Side-chain swaps in a nanobody against mRNA interferase HigB

Target, HigB: MPKHLVTQNVTKCLLIRYILCNFIAYCISMRIISTSRIIEFYTKHANSKTGLQLFISRIKALKITNLNELRNVANSVDVIGNNRVIFNIQGNNYRLIAVVLVANQTVYIRWIGTHAEYDKINANTI

Starting nanobody, numbered sequentially along the chain: QVQLVESGGGMVQPGGSLRLSCAASGFTFSDAYLSWVRRAPGKGPEWVSVILSDDNETSYADSVEGRFTISRDNAKNTLYLQMNSLKPEDTALYYCARIDEGPGGNAYAYWGQGTQVTVSS

Computed backbone of the complex, before any changes:
Amino acid sequence: MPKHLVTQNVTKCLLIRYILCNFIAYCISMRIISTSRIIEFYTKHANSKTGLQLFISRIKALKITNLNELRNVANSVDVIGNNRVIFNIQGNNYRLIAVVLVANQTVYIRWIGTHAEYDKINANTI
Amino acid sequence: QVQLVESGGGMVQPGGSLRLSCAASGFTFSDAYLSWVRRAPGKGPEWVSVILSDDNETSYADSVEGRFTISRDNAKNTLYLQMNSLKPEDTALYYCARIDEGPGGNAYAYWGQGTQVTVSS
Repeated sequence: MPKHLVTQNVTKCLLIRYILCNFIAYCISMRIISTSRIIEFYTKHANSKTGLQLFISRIKALKITNLNELRNVANSVDVIGNNRVIFNIQGNNYRLIAVVLVANQTVYIRWIGTHAEYDKINANTI
Repeated sequence: QVQLVESGGGMVQPGGSLRLSCAASGFTFSDAYLSWVRRAPGKGPEWVSVILSDDNETSYADSVEGRFTISRDNAKNTLYLQMNSLKPEDTALYYCARIDEGPGGNAYAYWGQGTQVTVSS
């Protein structure tokens, strides 16, 4: 992107902040509620640490305007109803269920567990 | 149709408190993700707080964290925002919104008319 376009993007962000929340969200990094829940999990499950740290990095770098765009940037994402998304962590070893809201660029961690534990829970309600 | 009607705004001195209400109808309230959004004079919209339908999980913008509390009463189909330790910077038109981000949709498809909060001496 040329330097001139970067200046235009800042002006766009101010205008979007004034008119539409979706463009404000595009200019703001995704945030995770809560990173402490992820840290608690990988403290107890050391083999998940690298995968979950990578997940945090990837989420914070996302620039999406709708949920379908997650499928374009990740191989193992299952978007289910009510803004719920299932992420594969560390290959097939762990699953993470989140509510992802573009409206405020926030990922809400609902559940993290092993693949085997995932088979015993209801992803639509946890 | 979906209706969202905000109330409870007014004029208050710095350090004061207000409680905003949002009466909702036309959808299954208990299933909805809900938000307060504000627009200060000469500025664009700023999200303030979100409450999820599940476990009433909440989140807040940094500027209001610790001072504002979002809550919901599913029996009354009503969303609330308790605003404490109000500052002049909190002066804005406050909107209640339903988040509707279907697979191809954009956020904040449904807004109320807003309620004015003015914080001044």

All structures and binding outcomes here are computed, and none has been measured.

1. The first design makes the swaps Y33H and Y108N in the nanobody. Y33, in CDR1, hydrogen-bonds to target N82 and packs against N82, N83, V99 and L101, while binder Y108, in CDR3, rests on target A103. Predicted binding is much weaker, so the starting nanobody remains the parent sequence. No reliable complex emerges. Possibly a small, polar asparagine cannot replace the ring on A103, but either swap could be responsible.

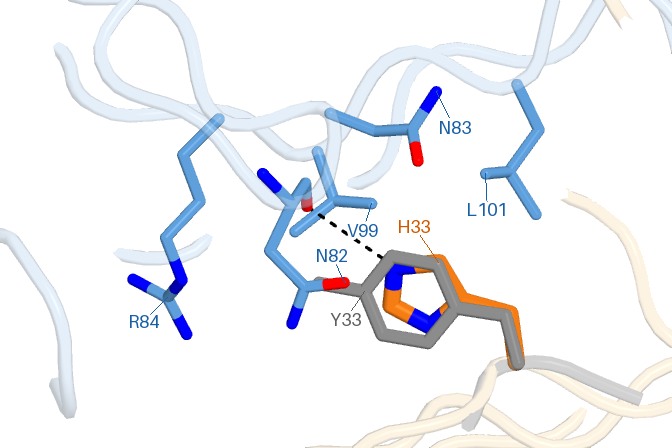
Y33H beside target N82, N83, V99 and L101, with the old side chain gray, the new one orange and the target's residues blue. Only one of the repeated predictions is pictured each time, with dashes for its possible hydrogen bonds; the discussion ignores those that don't recur across predictions.

2. Y33H is now paired with S53Q in CDR2, where serine only grazes target N82. This design is predicted to bind better and becomes the parent sequence. H33 keeps the hydrogen bond to the target's N82 backbone and the packing on N83 and V99, while Q53 hydrogen-bonds to N82 and R84. The nanobody shifts, gaining a bond from its D31 backbone to target N82 and losing its D54 salt bridge to target R84. Glutamine's longer reach plausibly suits this polar patch. The result also casts suspicion on Y108N in design 1, unless Q53 is compensating for the histidine.

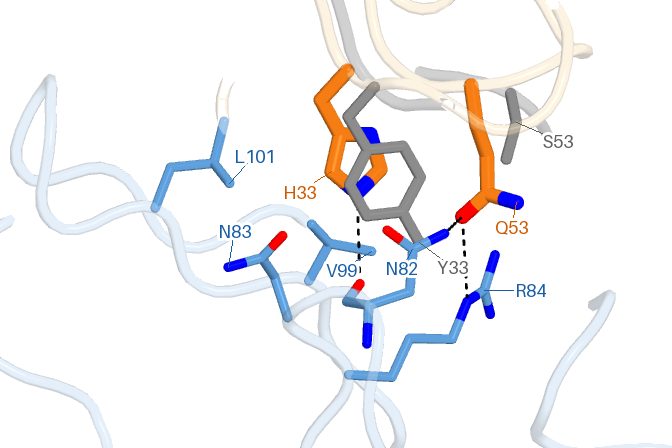
Y33H and S53Q with target N82, N83, R84, V99 and L101.

3. D55L replaces a CDR2 residue with no stable contact in the parent sequence, and G105L a CDR3 glycine that brushes target N66. Predicted binding is reduced, and both are dropped. Neither leucine gains a foothold, and the nanobody shifts, adding some packing elsewhere but losing the Q53 bond to target R84. That loss, or leaving greasy side chains exposed, may be the cost.

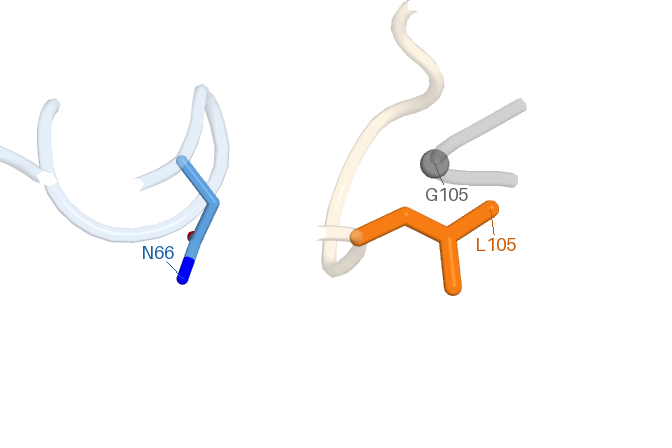
G105L beside target N66.

4. L52M alters a CDR2 leucine lying against target V99 and Y108, and A107F enlarges a CDR3 alanine that just reaches target C21. The design is expected to be a far weaker binder and is set aside. Its placement is too uncertain to show contacts. Flexible methionine may fit less snugly than leucine, or phenylalanine may lack room.

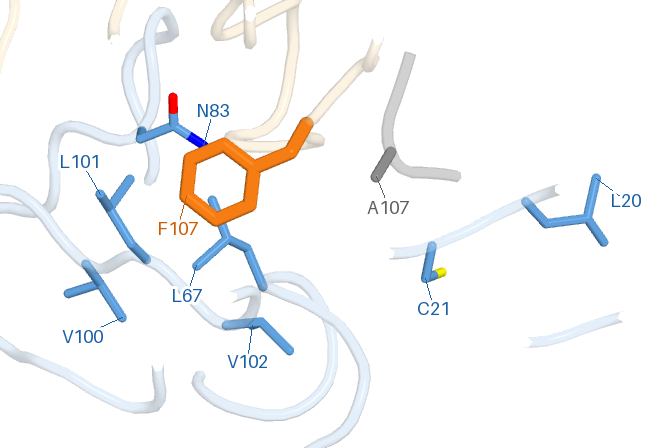
A107F overlaid on the parent's pose, near target L20, C21, L67 and V102.

5. V50W and S59V both lie in CDR2, where V50 sits against target L101 and S59 both hydrogen-bonds to and packs against target Y108. The pair is predicted to impair binding severely and is not kept. The complex cannot be modelled with confidence. Valine has no hydroxyl for the bond to the tyrosine, and tryptophan may crowd L101.

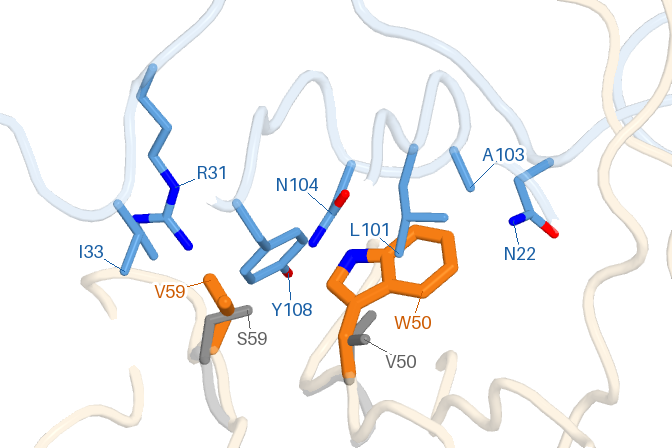
V50W and S59V overlaid on the parent's pose, with target L101, N104 and Y108.

6. L52I rebranches the leucine on target V99 and Y108, and S59M replaces the serine bonded to that same tyrosine. Predicted binding is far weaker, so the parent sequence stands. No dependable pose is found. Methionine is longer than serine and a poor hydrogen-bond partner, though isoleucine's different shape could also matter.

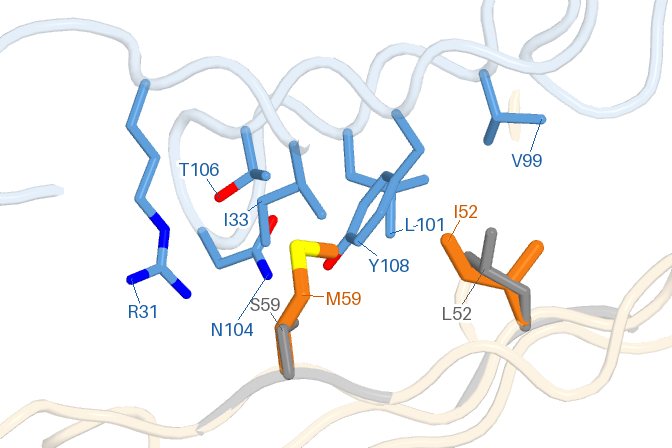
L52I and S59M overlaid on the parent's pose, with target V99, L101 and Y108.

7. D55G removes a side chain with no lasting target contact, and S59A removes just the hydroxyl from the serine facing target Y108. The design is predicted to bind much worse and is discarded. It has no trustworthy pose. Alanine is too small to add crowding, which points to the lost hydrogen bond, although glycine might also loosen CDR2.

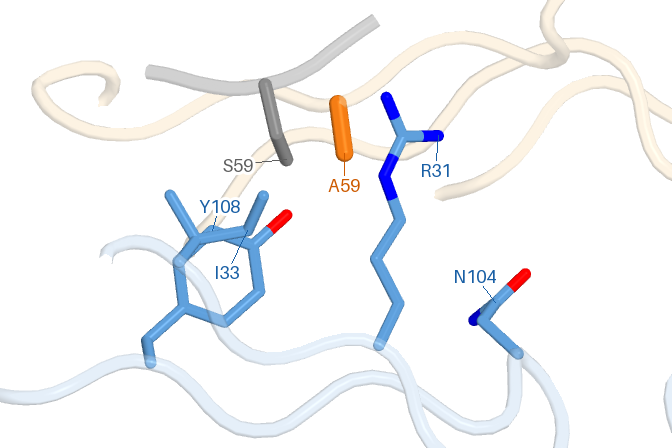
S59A with target R31, I33, N104 and Y108.

8. D31H changes the CDR1 residue whose backbone bonds to target N82, and S59F puts a ring in place of the serine on target Y108. Predicted binding is greatly reduced, and neither swap is retained. The new contacts are unresolved, but phenylalanine lacks the hydroxyl and may be too bulky. The histidine's share is unknown.

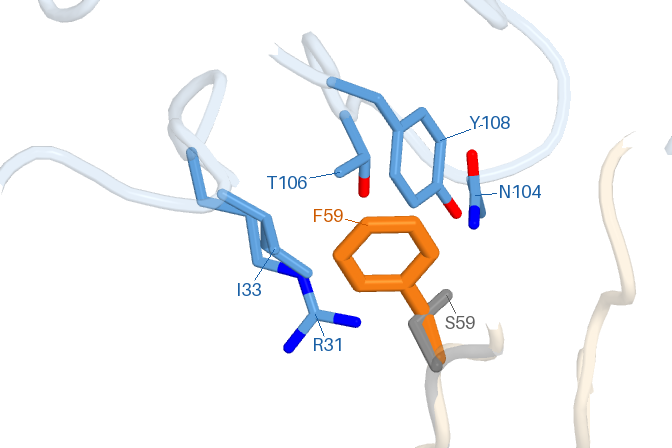
S59F overlaid on the parent's pose, near target R31, I33 and Y108.

9. V50R and the CDR3 swap I99L change two residues that both press on target L101. A much weaker binder is expected, and the parent sequence is kept. No clear binding geometry results. Burying arginine's charge against a leucine is probably costly, though reshaping position 99 may contribute.

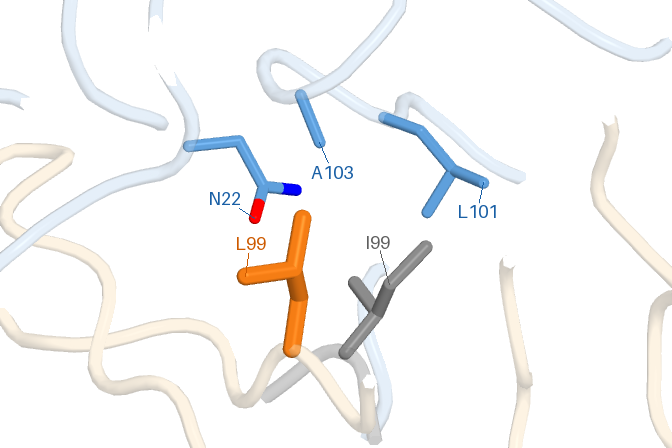
I99L overlaid on the parent's pose, with target N22, L101 and A103.

10. H33Y restores tyrosine where histidine contacts target N82, N83 and V99, and V50N replaces the valine on target L101. The swaps are predicted to impair binding greatly and are dropped. The pose is again uncertain. Since tyrosine fits in the starting complex, a polar amide against L101 is the likelier problem, although Y33 might sit badly with Q53.

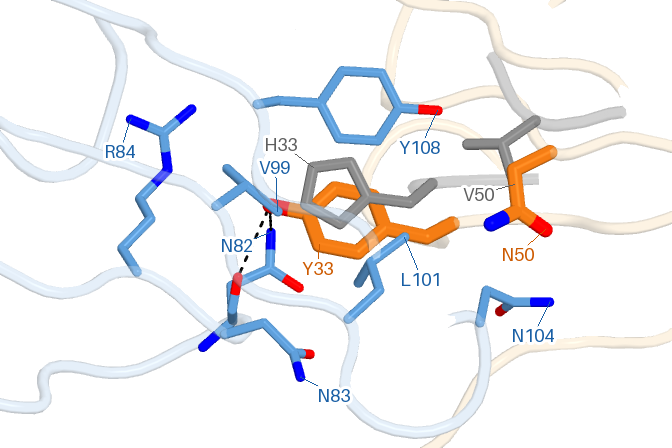
H33Y and V50N with target N82, N83, V99 and L101.

11. E101D and P103R both fall in CDR3. E101 packs against target L101 and V102 and hydrogen-bonds to the backbone of V102 and A103, while the P103 backbone bonds to target N68. Predicted binding is improved, making this the parent sequence. In a shifted pose, the backbones of binder D100 and D101 bond to target N83, and R103 bonds to the backbone of target V79. Shortening the acid and removing proline's constraint may together let the loop settle against this stretch of HigB.

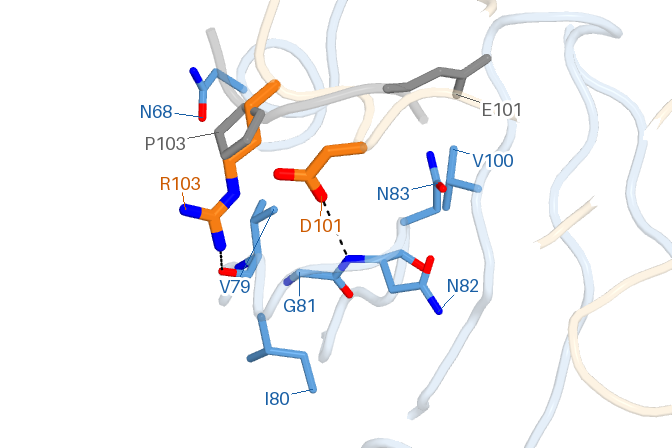
E101D and P103R with target N68, V79, N82 and N83.

12. E57D shortens a CDR2 glutamate that lies against target Y108 and forms a salt bridge with R110, and S59G strips away the side chain bonded to that tyrosine. Predicted binding is much weaker, and the swaps are not carried forward. D57 keeps both contacts and G59 bonds to the tyrosine through its backbone, but the nanobody moves. Its R103 loses target V79, and its R39 approaches the like charge of target R17. A backbone bond may stand in for serine's only at the price of a poorer overall fit.

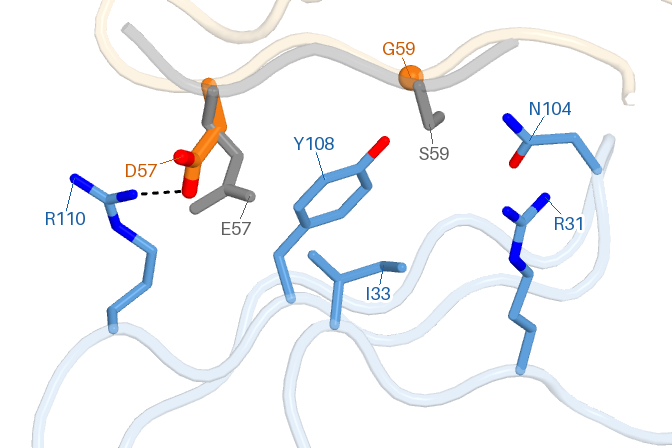
E57D and S59G with target Y108 and R110.

13. D31A trims the CDR1 residue whose backbone bonds to target N82, and G104N replaces a CDR3 glycine that skims target N66. The design is expected to be a stronger binder and becomes the parent sequence. A31 keeps the backbone bond, so the acid appears dispensable. Binder N104 makes backbone-to-backbone hydrogen bonds with target L67 and N68. Asparagine, less flexible than glycine, may steady the loop for this pairing, though the two swaps are not tested apart.

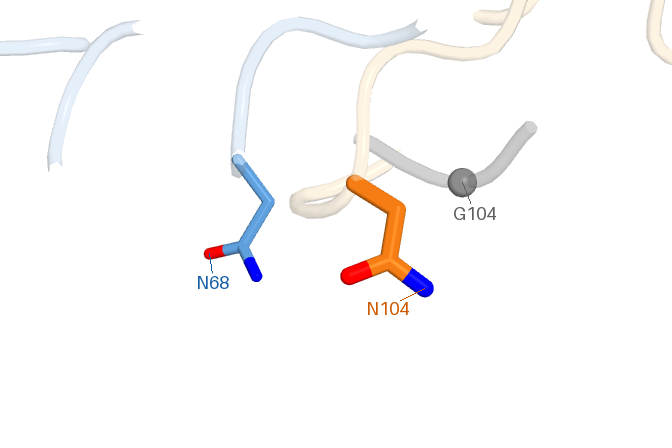
G104N beside target N68.

14. D101R and G105R put two arginines into CDR3. In the parent sequence, D101 now leans on target N82, and G105 pairs backbone to backbone with target L67. The design is predicted to bind worse and is dropped. As the pose shifts, R101 keeps the packing and adds a backbone bond to N82, but R105 loses L67 and only brushes target N22, T65 and N66. Together with design 3, this suggests that a large side chain suits position 105 poorly.

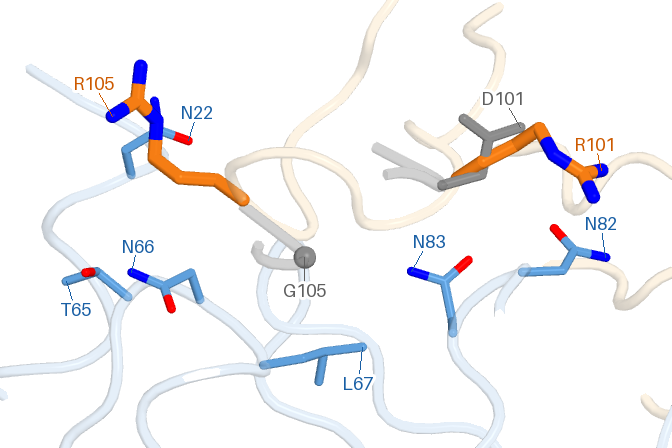
D101R and G105R with target N66, L67, N82 and N83.

15. S59M and G105R replace the serine bonded to target Y108 and the glycine paired with target L67. Predicted binding is sharply reduced, leaving the parent sequence in place. There is no credible pose to inspect, but the swaps may undo two separate anchors at once.

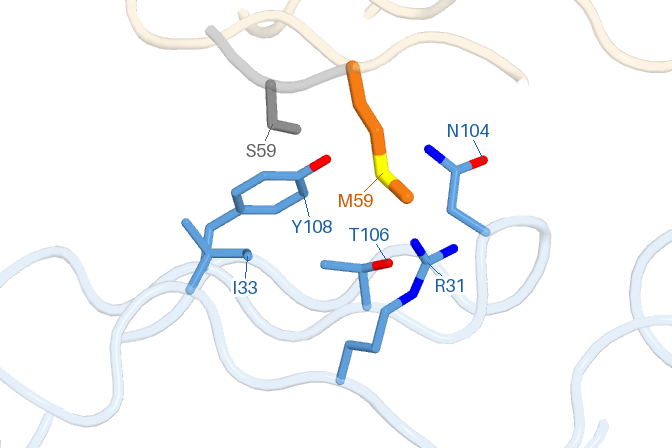
S59M with target R31, I33, T106 and Y108.

The best overall is design 13, carrying D31A, Y33H, S53Q, E101D, P103R and G104N. It has a confidently modelled interface and is predicted to bind far better than the starting nanobody.

Final sequence: QVQLVESGGGMVQPGGSLRLSCAASGFTFSAAHLSWVRRAPGKGPEWVSVILQDDNETSYADSVEGRFTISRDNAKNTLYLQMNSLKPEDTALYYCARIDDGRNGNAYAYWGQGTQVTVSS

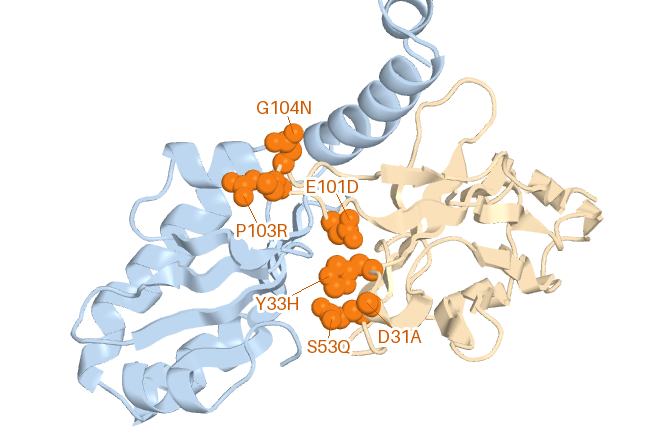
The final complex, with HigB pale blue, the nanobody pale orange and the side chains that differ from the start as orange spheres.

The predictions favor a binder that covers HigB's strand residues V99, L101 and Y108 with modest hydrophobic side chains, V50 and L52, and surrounds them with polar contacts. Binder S59 offers a small hydroxyl to target Y108, E57 an acid to target R110, and H33 and Q53 hydrogen-bonding groups to the target's N82 to R84 stretch. CDR3 works largely through its backbone, with D100 meeting target N83, and N104 and G105 meeting target L67, while binder A107 and Y108 cover target A103.

The predictions argue most consistently against replacing S59, then against bulky or polar residues at binder position 50 and large ones at 105. Because the swaps come in pairs, each of these preferences is an inference.